Fitting a minibinder to riboflavin kinase

A surface that mixes exposed hydrocarbon with charged side chains poses a double problem: a partner must cover the nonpolar groups without stranding the polar ones away from water. This site on riboflavin kinase from Alphaproteobacteria presented that problem to a helical binder of 66 residues. All structures and outcomes here were predicted by a model, and none was tested by experiment.

Target sequence: MTKLELPVRIRGVVAHGDKRGRGLGFPTANLISGMPVGLDYGVYASETVILGDMSKTYASVTSFGIRPTFDGADRRIETHILDFNEDIYDREIEVSLLAFLRPERRFASVKDLVAAMRGDIMATRSRTRS

Starting binder: MDEEIRELLEELEELVEEKLDEDEAEEFLEILKYFVSRFKSDEFEYSPVEVLLEMKEYFNEVVRRR

Each variant was made from the incumbent, the best design at that point. Residues belong to the binder unless assigned to the target.

Mutating tyrosine 34 to alanine and glutamate 61 to aspartate was computed to be unfavorable. Tyr34 had lain against target Val61, His80, Met117 and Ile121 and hydrogen-bonded to target Asp120, whereas alanine reached only the histidine. Position 61 made no lasting contact, so the missing ring was the likelier cause.

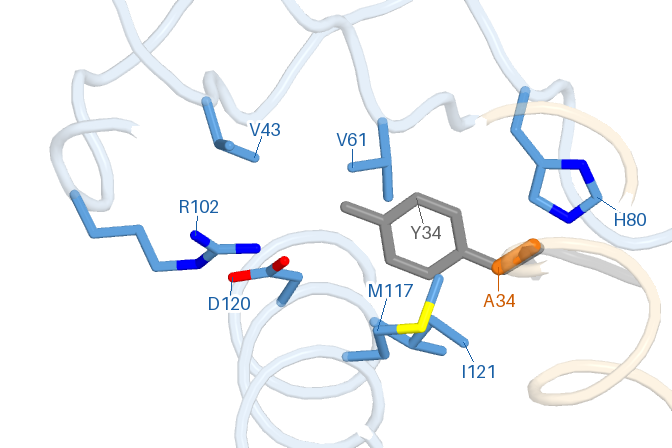
Tyrosine 34 to alanine, old side chain gray and new orange, with target residues including His80, Met117 and Asp120 in blue. In every panel, a dashed line is a polar contact in that particular model; a bond that most other predictions lack is treated as absent in the text.

With serine 37 to glutamine and valine 51 to glycine, the modelled interface improved, and this variant became the incumbent. Gln37 kept serine's contacts with target Thr28 and His80 and added a hydrogen bond to the histidine, plausibly through its longer reach. Position 51 only grazed the target in either form.

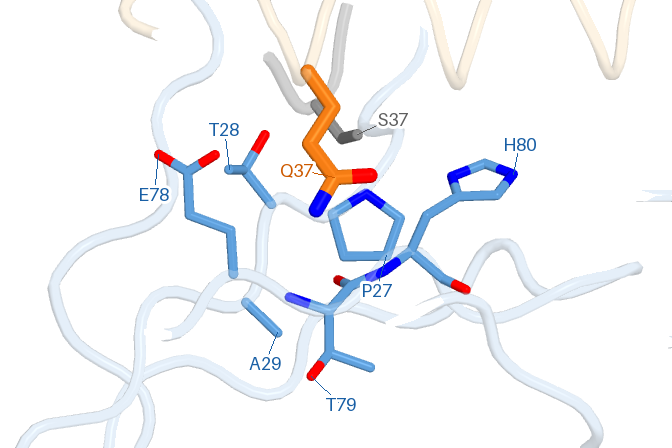
Serine 37 to glutamine, beside target Thr28 and His80.

Serine 41 to tryptophan with glutamate 43 to isoleucine was predicted to be damaging. Trp41 gained contacts with target Arg76 and Glu78, but Ile43 gave up a salt bridge to target Arg102 and a hydrogen bond to the backbone of target Arg105. The new contacts apparently could not repay the loop's polar losses.

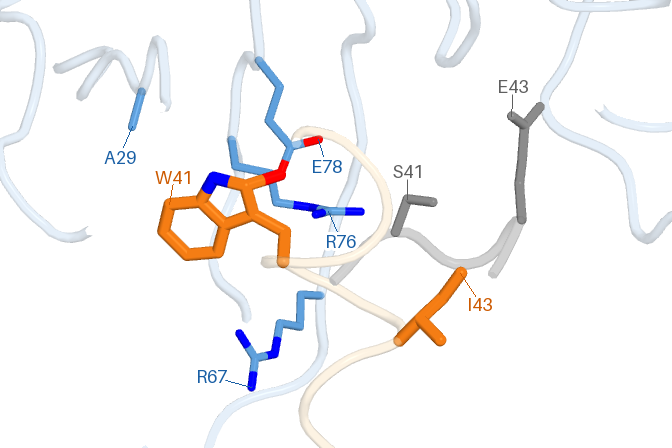
Serine 41 to tryptophan and glutamate 43 to isoleucine near target Arg76 and Glu78, with the old binder overlaid on the new pose.

The variant carrying lysine 33 to valine and arginine 38 to tyrosine was expected to be a much weaker binder. Tyr38 lay against target Leu113 and Met117 but could not replace arginine's salt bridges to target Glu78 and Glu104. Val33 also lacked lysine's hydrogen bond to the target backbone, so either loss may have mattered.

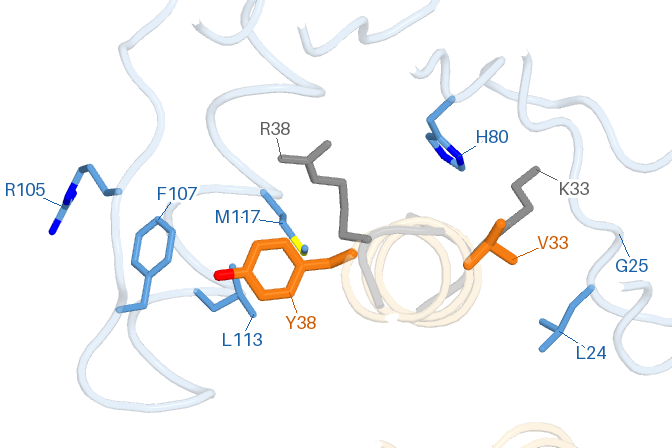
Lysine 33 to valine and arginine 38 to tyrosine, with target Leu24, His80, Leu113 and Met117.

Phenylalanine 35 to leucine with glutamate 45 to lysine was predicted to be tolerated, without gain, and the incumbent stayed. Leu35 kept target Met117 but lost target Val110 and Leu113, while Lys45 replaced a salt bridge to target Arg106 with like charges. A new bridge from Glu30 to target Arg125 may have helped compensate.

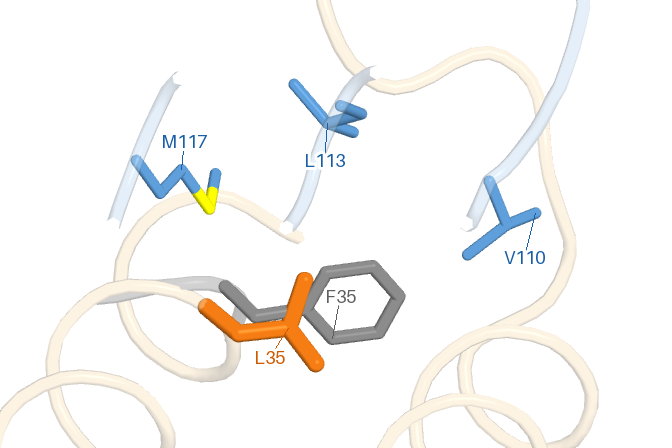
Phenylalanine 35 to leucine, near target Val110, Leu113 and Met117.

Changing isoleucine 5 to alanine and glutamate 30 to lysine was computed to be highly unfavorable. Glu30 had hydrogen-bonded to target His80 and the backbone of target Asp83, while Ile5 lay outside the interface. The variant could not be placed reliably, leaving charge reversal a plausible but unproven cause.

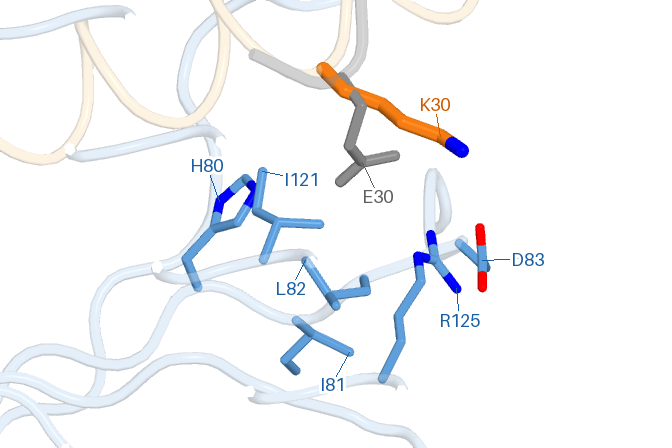
Glutamate 30 to lysine, with target His80, Asp83 and Arg125.

Tyrosine 34 to lysine with tyrosine 46 to isoleucine was predicted to be severely damaging. No dependable binding geometry emerged. Both rings had combined packing with a hydrogen bond, Tyr34 to target Asp120 and Tyr46 to the backbone of target Val110, and neither replacement offered the same chemistry.

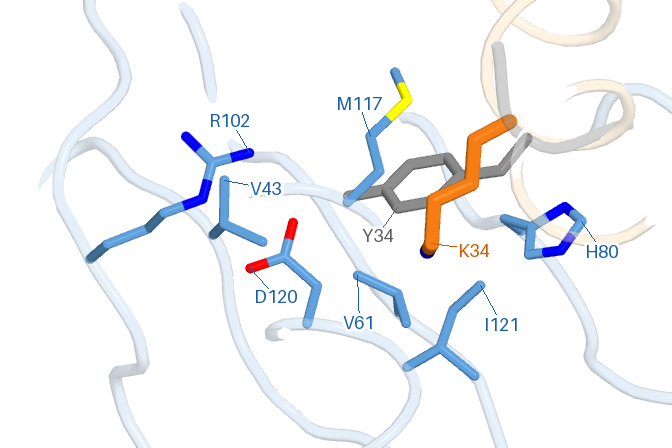
Tyrosine 34 to lysine, superimposed on the earlier pose, among target Val61, His80 and Asp120.

The modelled interface deteriorated sharply with glutamate 30 to phenylalanine and glutamine 37 to asparagine. The binder shifted, Phe30 took over Tyr34's contacts with target Val61 and His80, and Asn37 bonded to target Arg67 and Glu78 instead of the histidine. The new ring seemed to compete for an already occupied surface.

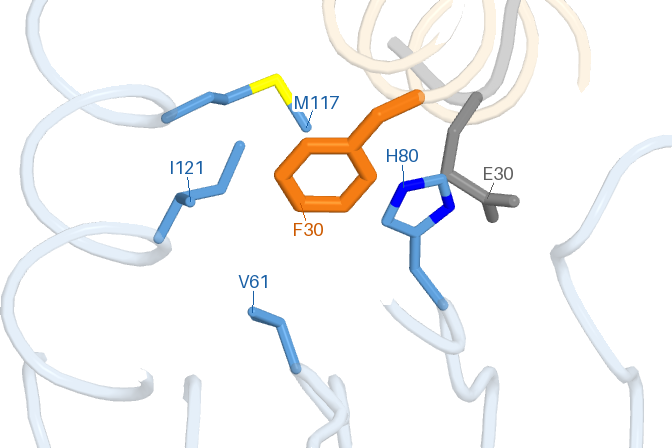
Glutamate 30 to phenylalanine near target Val61 and His80, with the old binder overlaid on the new pose.

Isoleucine 5 to glutamine with glutamate 45 to glutamine was predicted to be advantageous, and both mutations were carried forward. Gln45 still rested against target Arg106, with a hydrogen bond replacing the salt bridge, and position 5 still had no steady partner on the target. These contacts did not explain the gain.

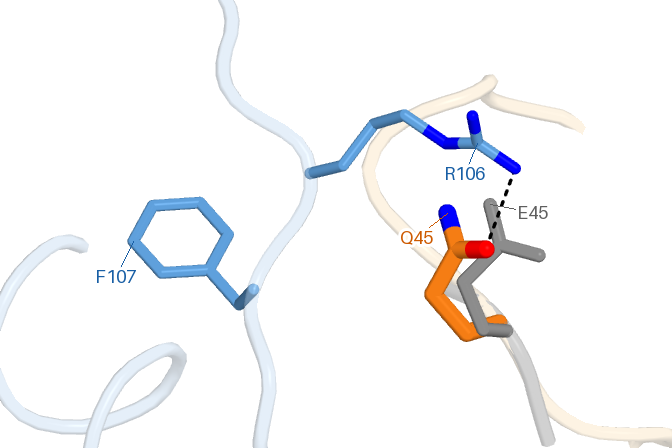
Glutamate 45 to glutamine, beside target Arg106 and Phe107.

Leucine 9 to proline with phenylalanine 35 to lysine was expected to give a far weaker binder. Leu9 had touched target Leu24, and Phe35 had covered target Val110, Leu113 and Met117. The variant's placement was uncertain, but proline could have disrupted the first helix, and lysine would have brought charge to a nonpolar patch.

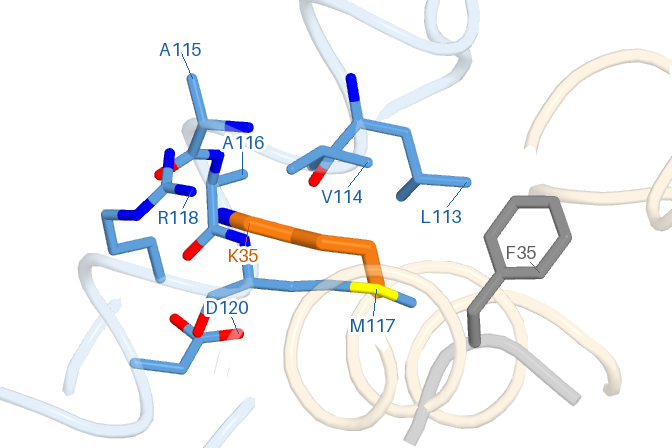
Phenylalanine 35 to lysine, superimposed on the earlier pose, near target Leu113 and Met117.

The pairing of glutamate 30 to threonine and glutamine 37 to isoleucine was computed to be strongly unfavorable. Thr30 scarcely reached the target, and Ile37 touched target His80 with hydrocarbon alone. Both former residues had hydrogen-bonded to that histidine, which suggested that it needed polar partners as well as cover.

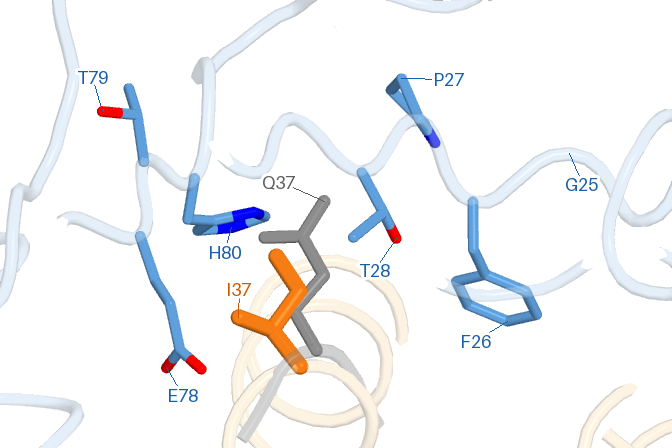
Glutamine 37 to isoleucine, beside target Thr28 and His80.

Mutating lysine 40 to glutamine and glutamate 43 to asparagine was computed to be favorable, giving a new incumbent. Gln40 met target Thr28, while Asn43 surrendered the bridge to target Arg102 but removed a like charge near target Glu104. The binder shifted, bringing Phe44 and Tyr46 onto target Leu113, and this repacking may have supplied the benefit.

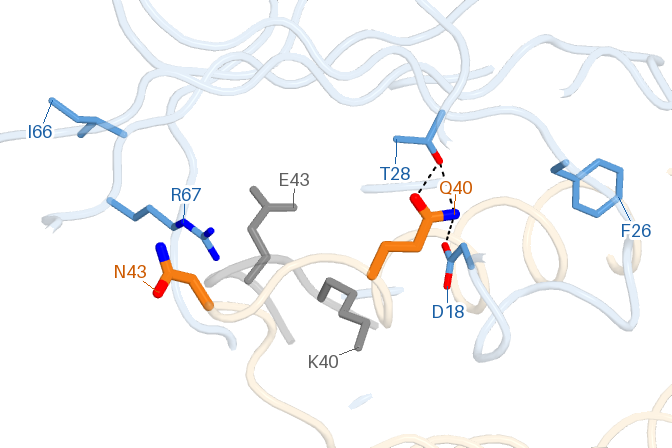
Lysine 40 to glutamine and glutamate 43 to asparagine near target Thr28 and Arg67, with the old binder overlaid on the new pose.

With glutamate 54 to aspartate and tyrosine 58 to glutamate, the modelled interface deteriorated. Asp54 preserved the contact with target Val110. Tyr58 had spanned target Val110, Lys111 and Val114, but Glu58 retained only the lysine, so uncovering the valines was the probable cost.

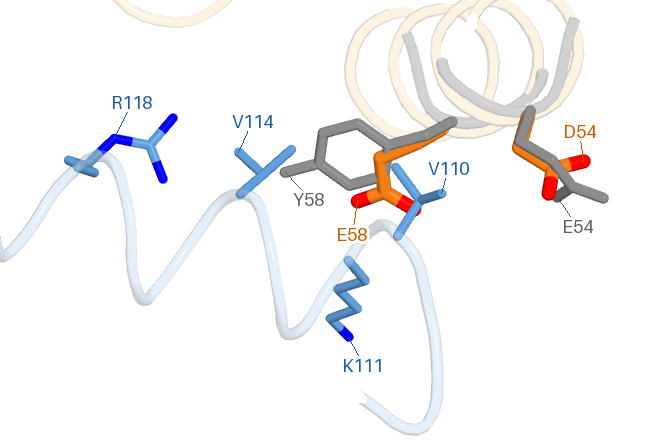
Glutamate 54 to aspartate and tyrosine 58 to glutamate, facing target Val110, Lys111 and Val114.

Glutamate 13 to lysine with tyrosine 46 to phenylalanine was predicted to be very damaging. Phe46 still lay on target Val110 and Leu113, but the hydrogen bond to the valine's backbone disappeared. Position 13 lost only a glancing contact with target Leu24. The missing bond may have mattered, although the charge reversal could not be excluded.

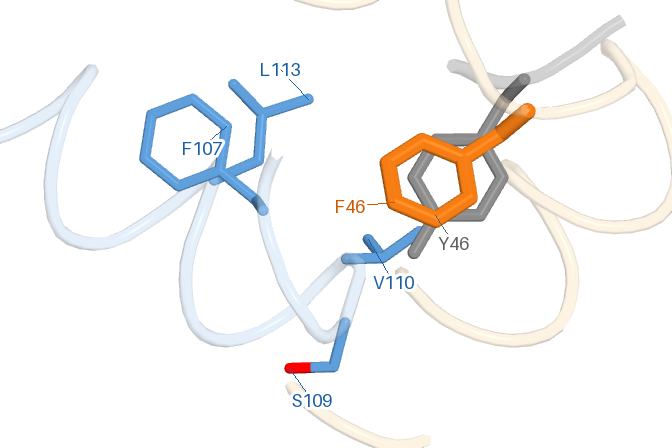
Tyrosine 46 to phenylalanine, beside target Ser109, Val110 and Leu113.

A much weaker binder was expected from tyrosine 34 to methionine and asparagine 43 to arginine. Met34 preserved most of the packing but not the bond to target Asp120. Arg43 paired with target Glu104 while Arg38 lost its salt bridges, suggesting competition between the arginines.

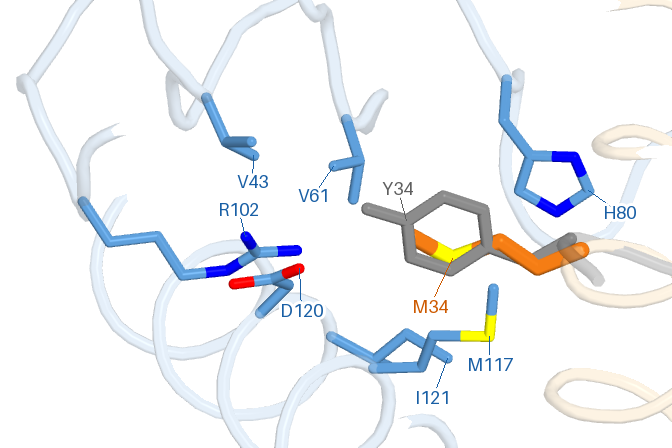
Tyrosine 34 to methionine, among target Val61, Met117 and Asp120.

Changing glutamine 40 to glutamate and tyrosine 58 to glutamate was computed to be unfavorable. Glu40 left target Thr28 and placed negative charge near target Asp18, while Glu58 again lost target Val110 and Val114. Both repulsion and poorer packing may have contributed.

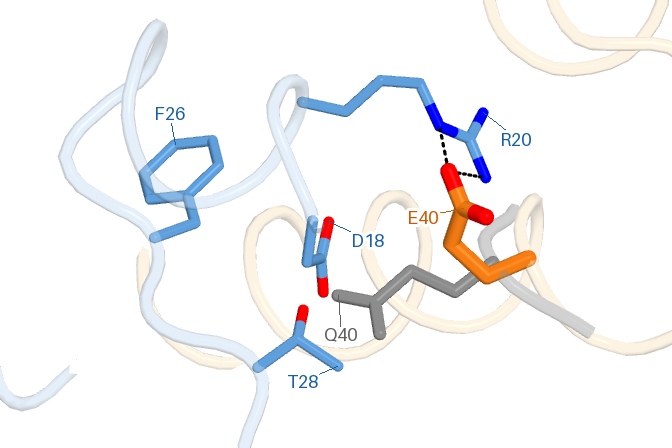
Glutamine 40 to glutamate, near target Asp18 and Thr28.

When asparagine 43 to arginine accompanied tyrosine 58 to glutamate, the modelled interface deteriorated greatly. Arg43, like the asparagine, only brushed target Arg67, and Glu58 kept only target Lys111. The contacts did not explain why this pair fared worse than the other Glu58 variants.

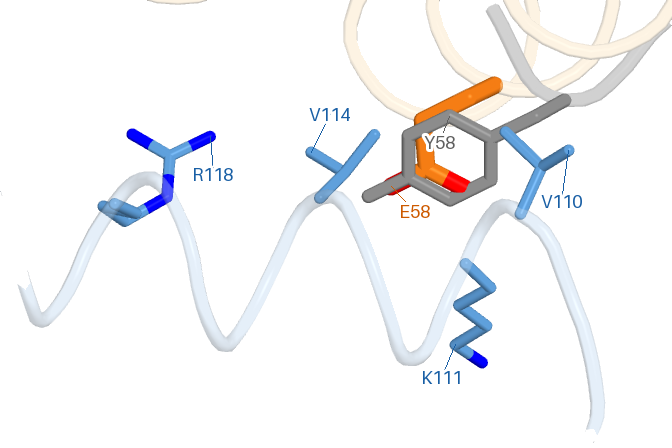
Tyrosine 58 to glutamate, facing target Val110, Lys111 and Val114.

The best design combined isoleucine 5, serine 37, lysine 40 and glutamate 45 each mutated to glutamine with glutamate 43 to asparagine and valine 51 to glycine. Its interface was predicted with confidence, and it was expected to be a far stronger binder than the starting design.

Final binder: MDEEQRELLEELEELVEEKLDEDEAEEFLEILKYFVQRFQSDNFQYSPVEGLLEMKEYFNEVVRRR

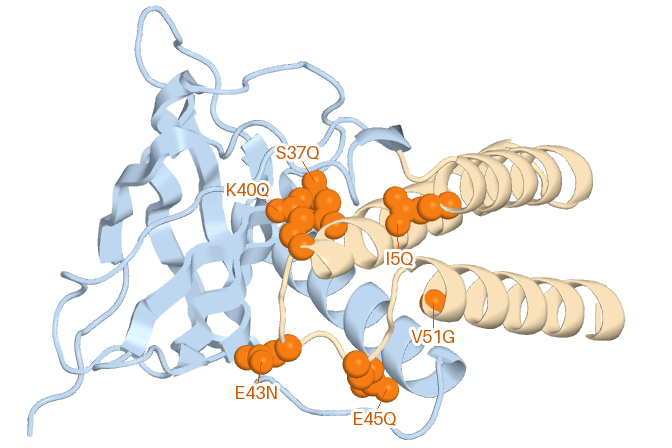
The final complex, with the target pale blue, the binder pale orange and side chains differing from the start as orange spheres.

Because mutations came in pairs, the preferences of single positions remained inferences. On the binder's second helix, the predictions favored tyrosine at 34 to pack and bond to target Asp120, glutamate at 30 and glutamine at 37 as partners for target His80, and arginine at 38 for target Glu78 and Glu104. Over the target's nonpolar stretch from Val110 to Met117, they favored a hydrophobic residue at 35 and tyrosines at 46 and 58. Neutral amides suited positions 40, 43 and 45. The predictions argued against lysine at 30, 34 or 35, a competing ring at 30, arginine at 43, glutamate at 40 or 58, proline within the first helix, and trading the central hydrogen bonds for packing alone.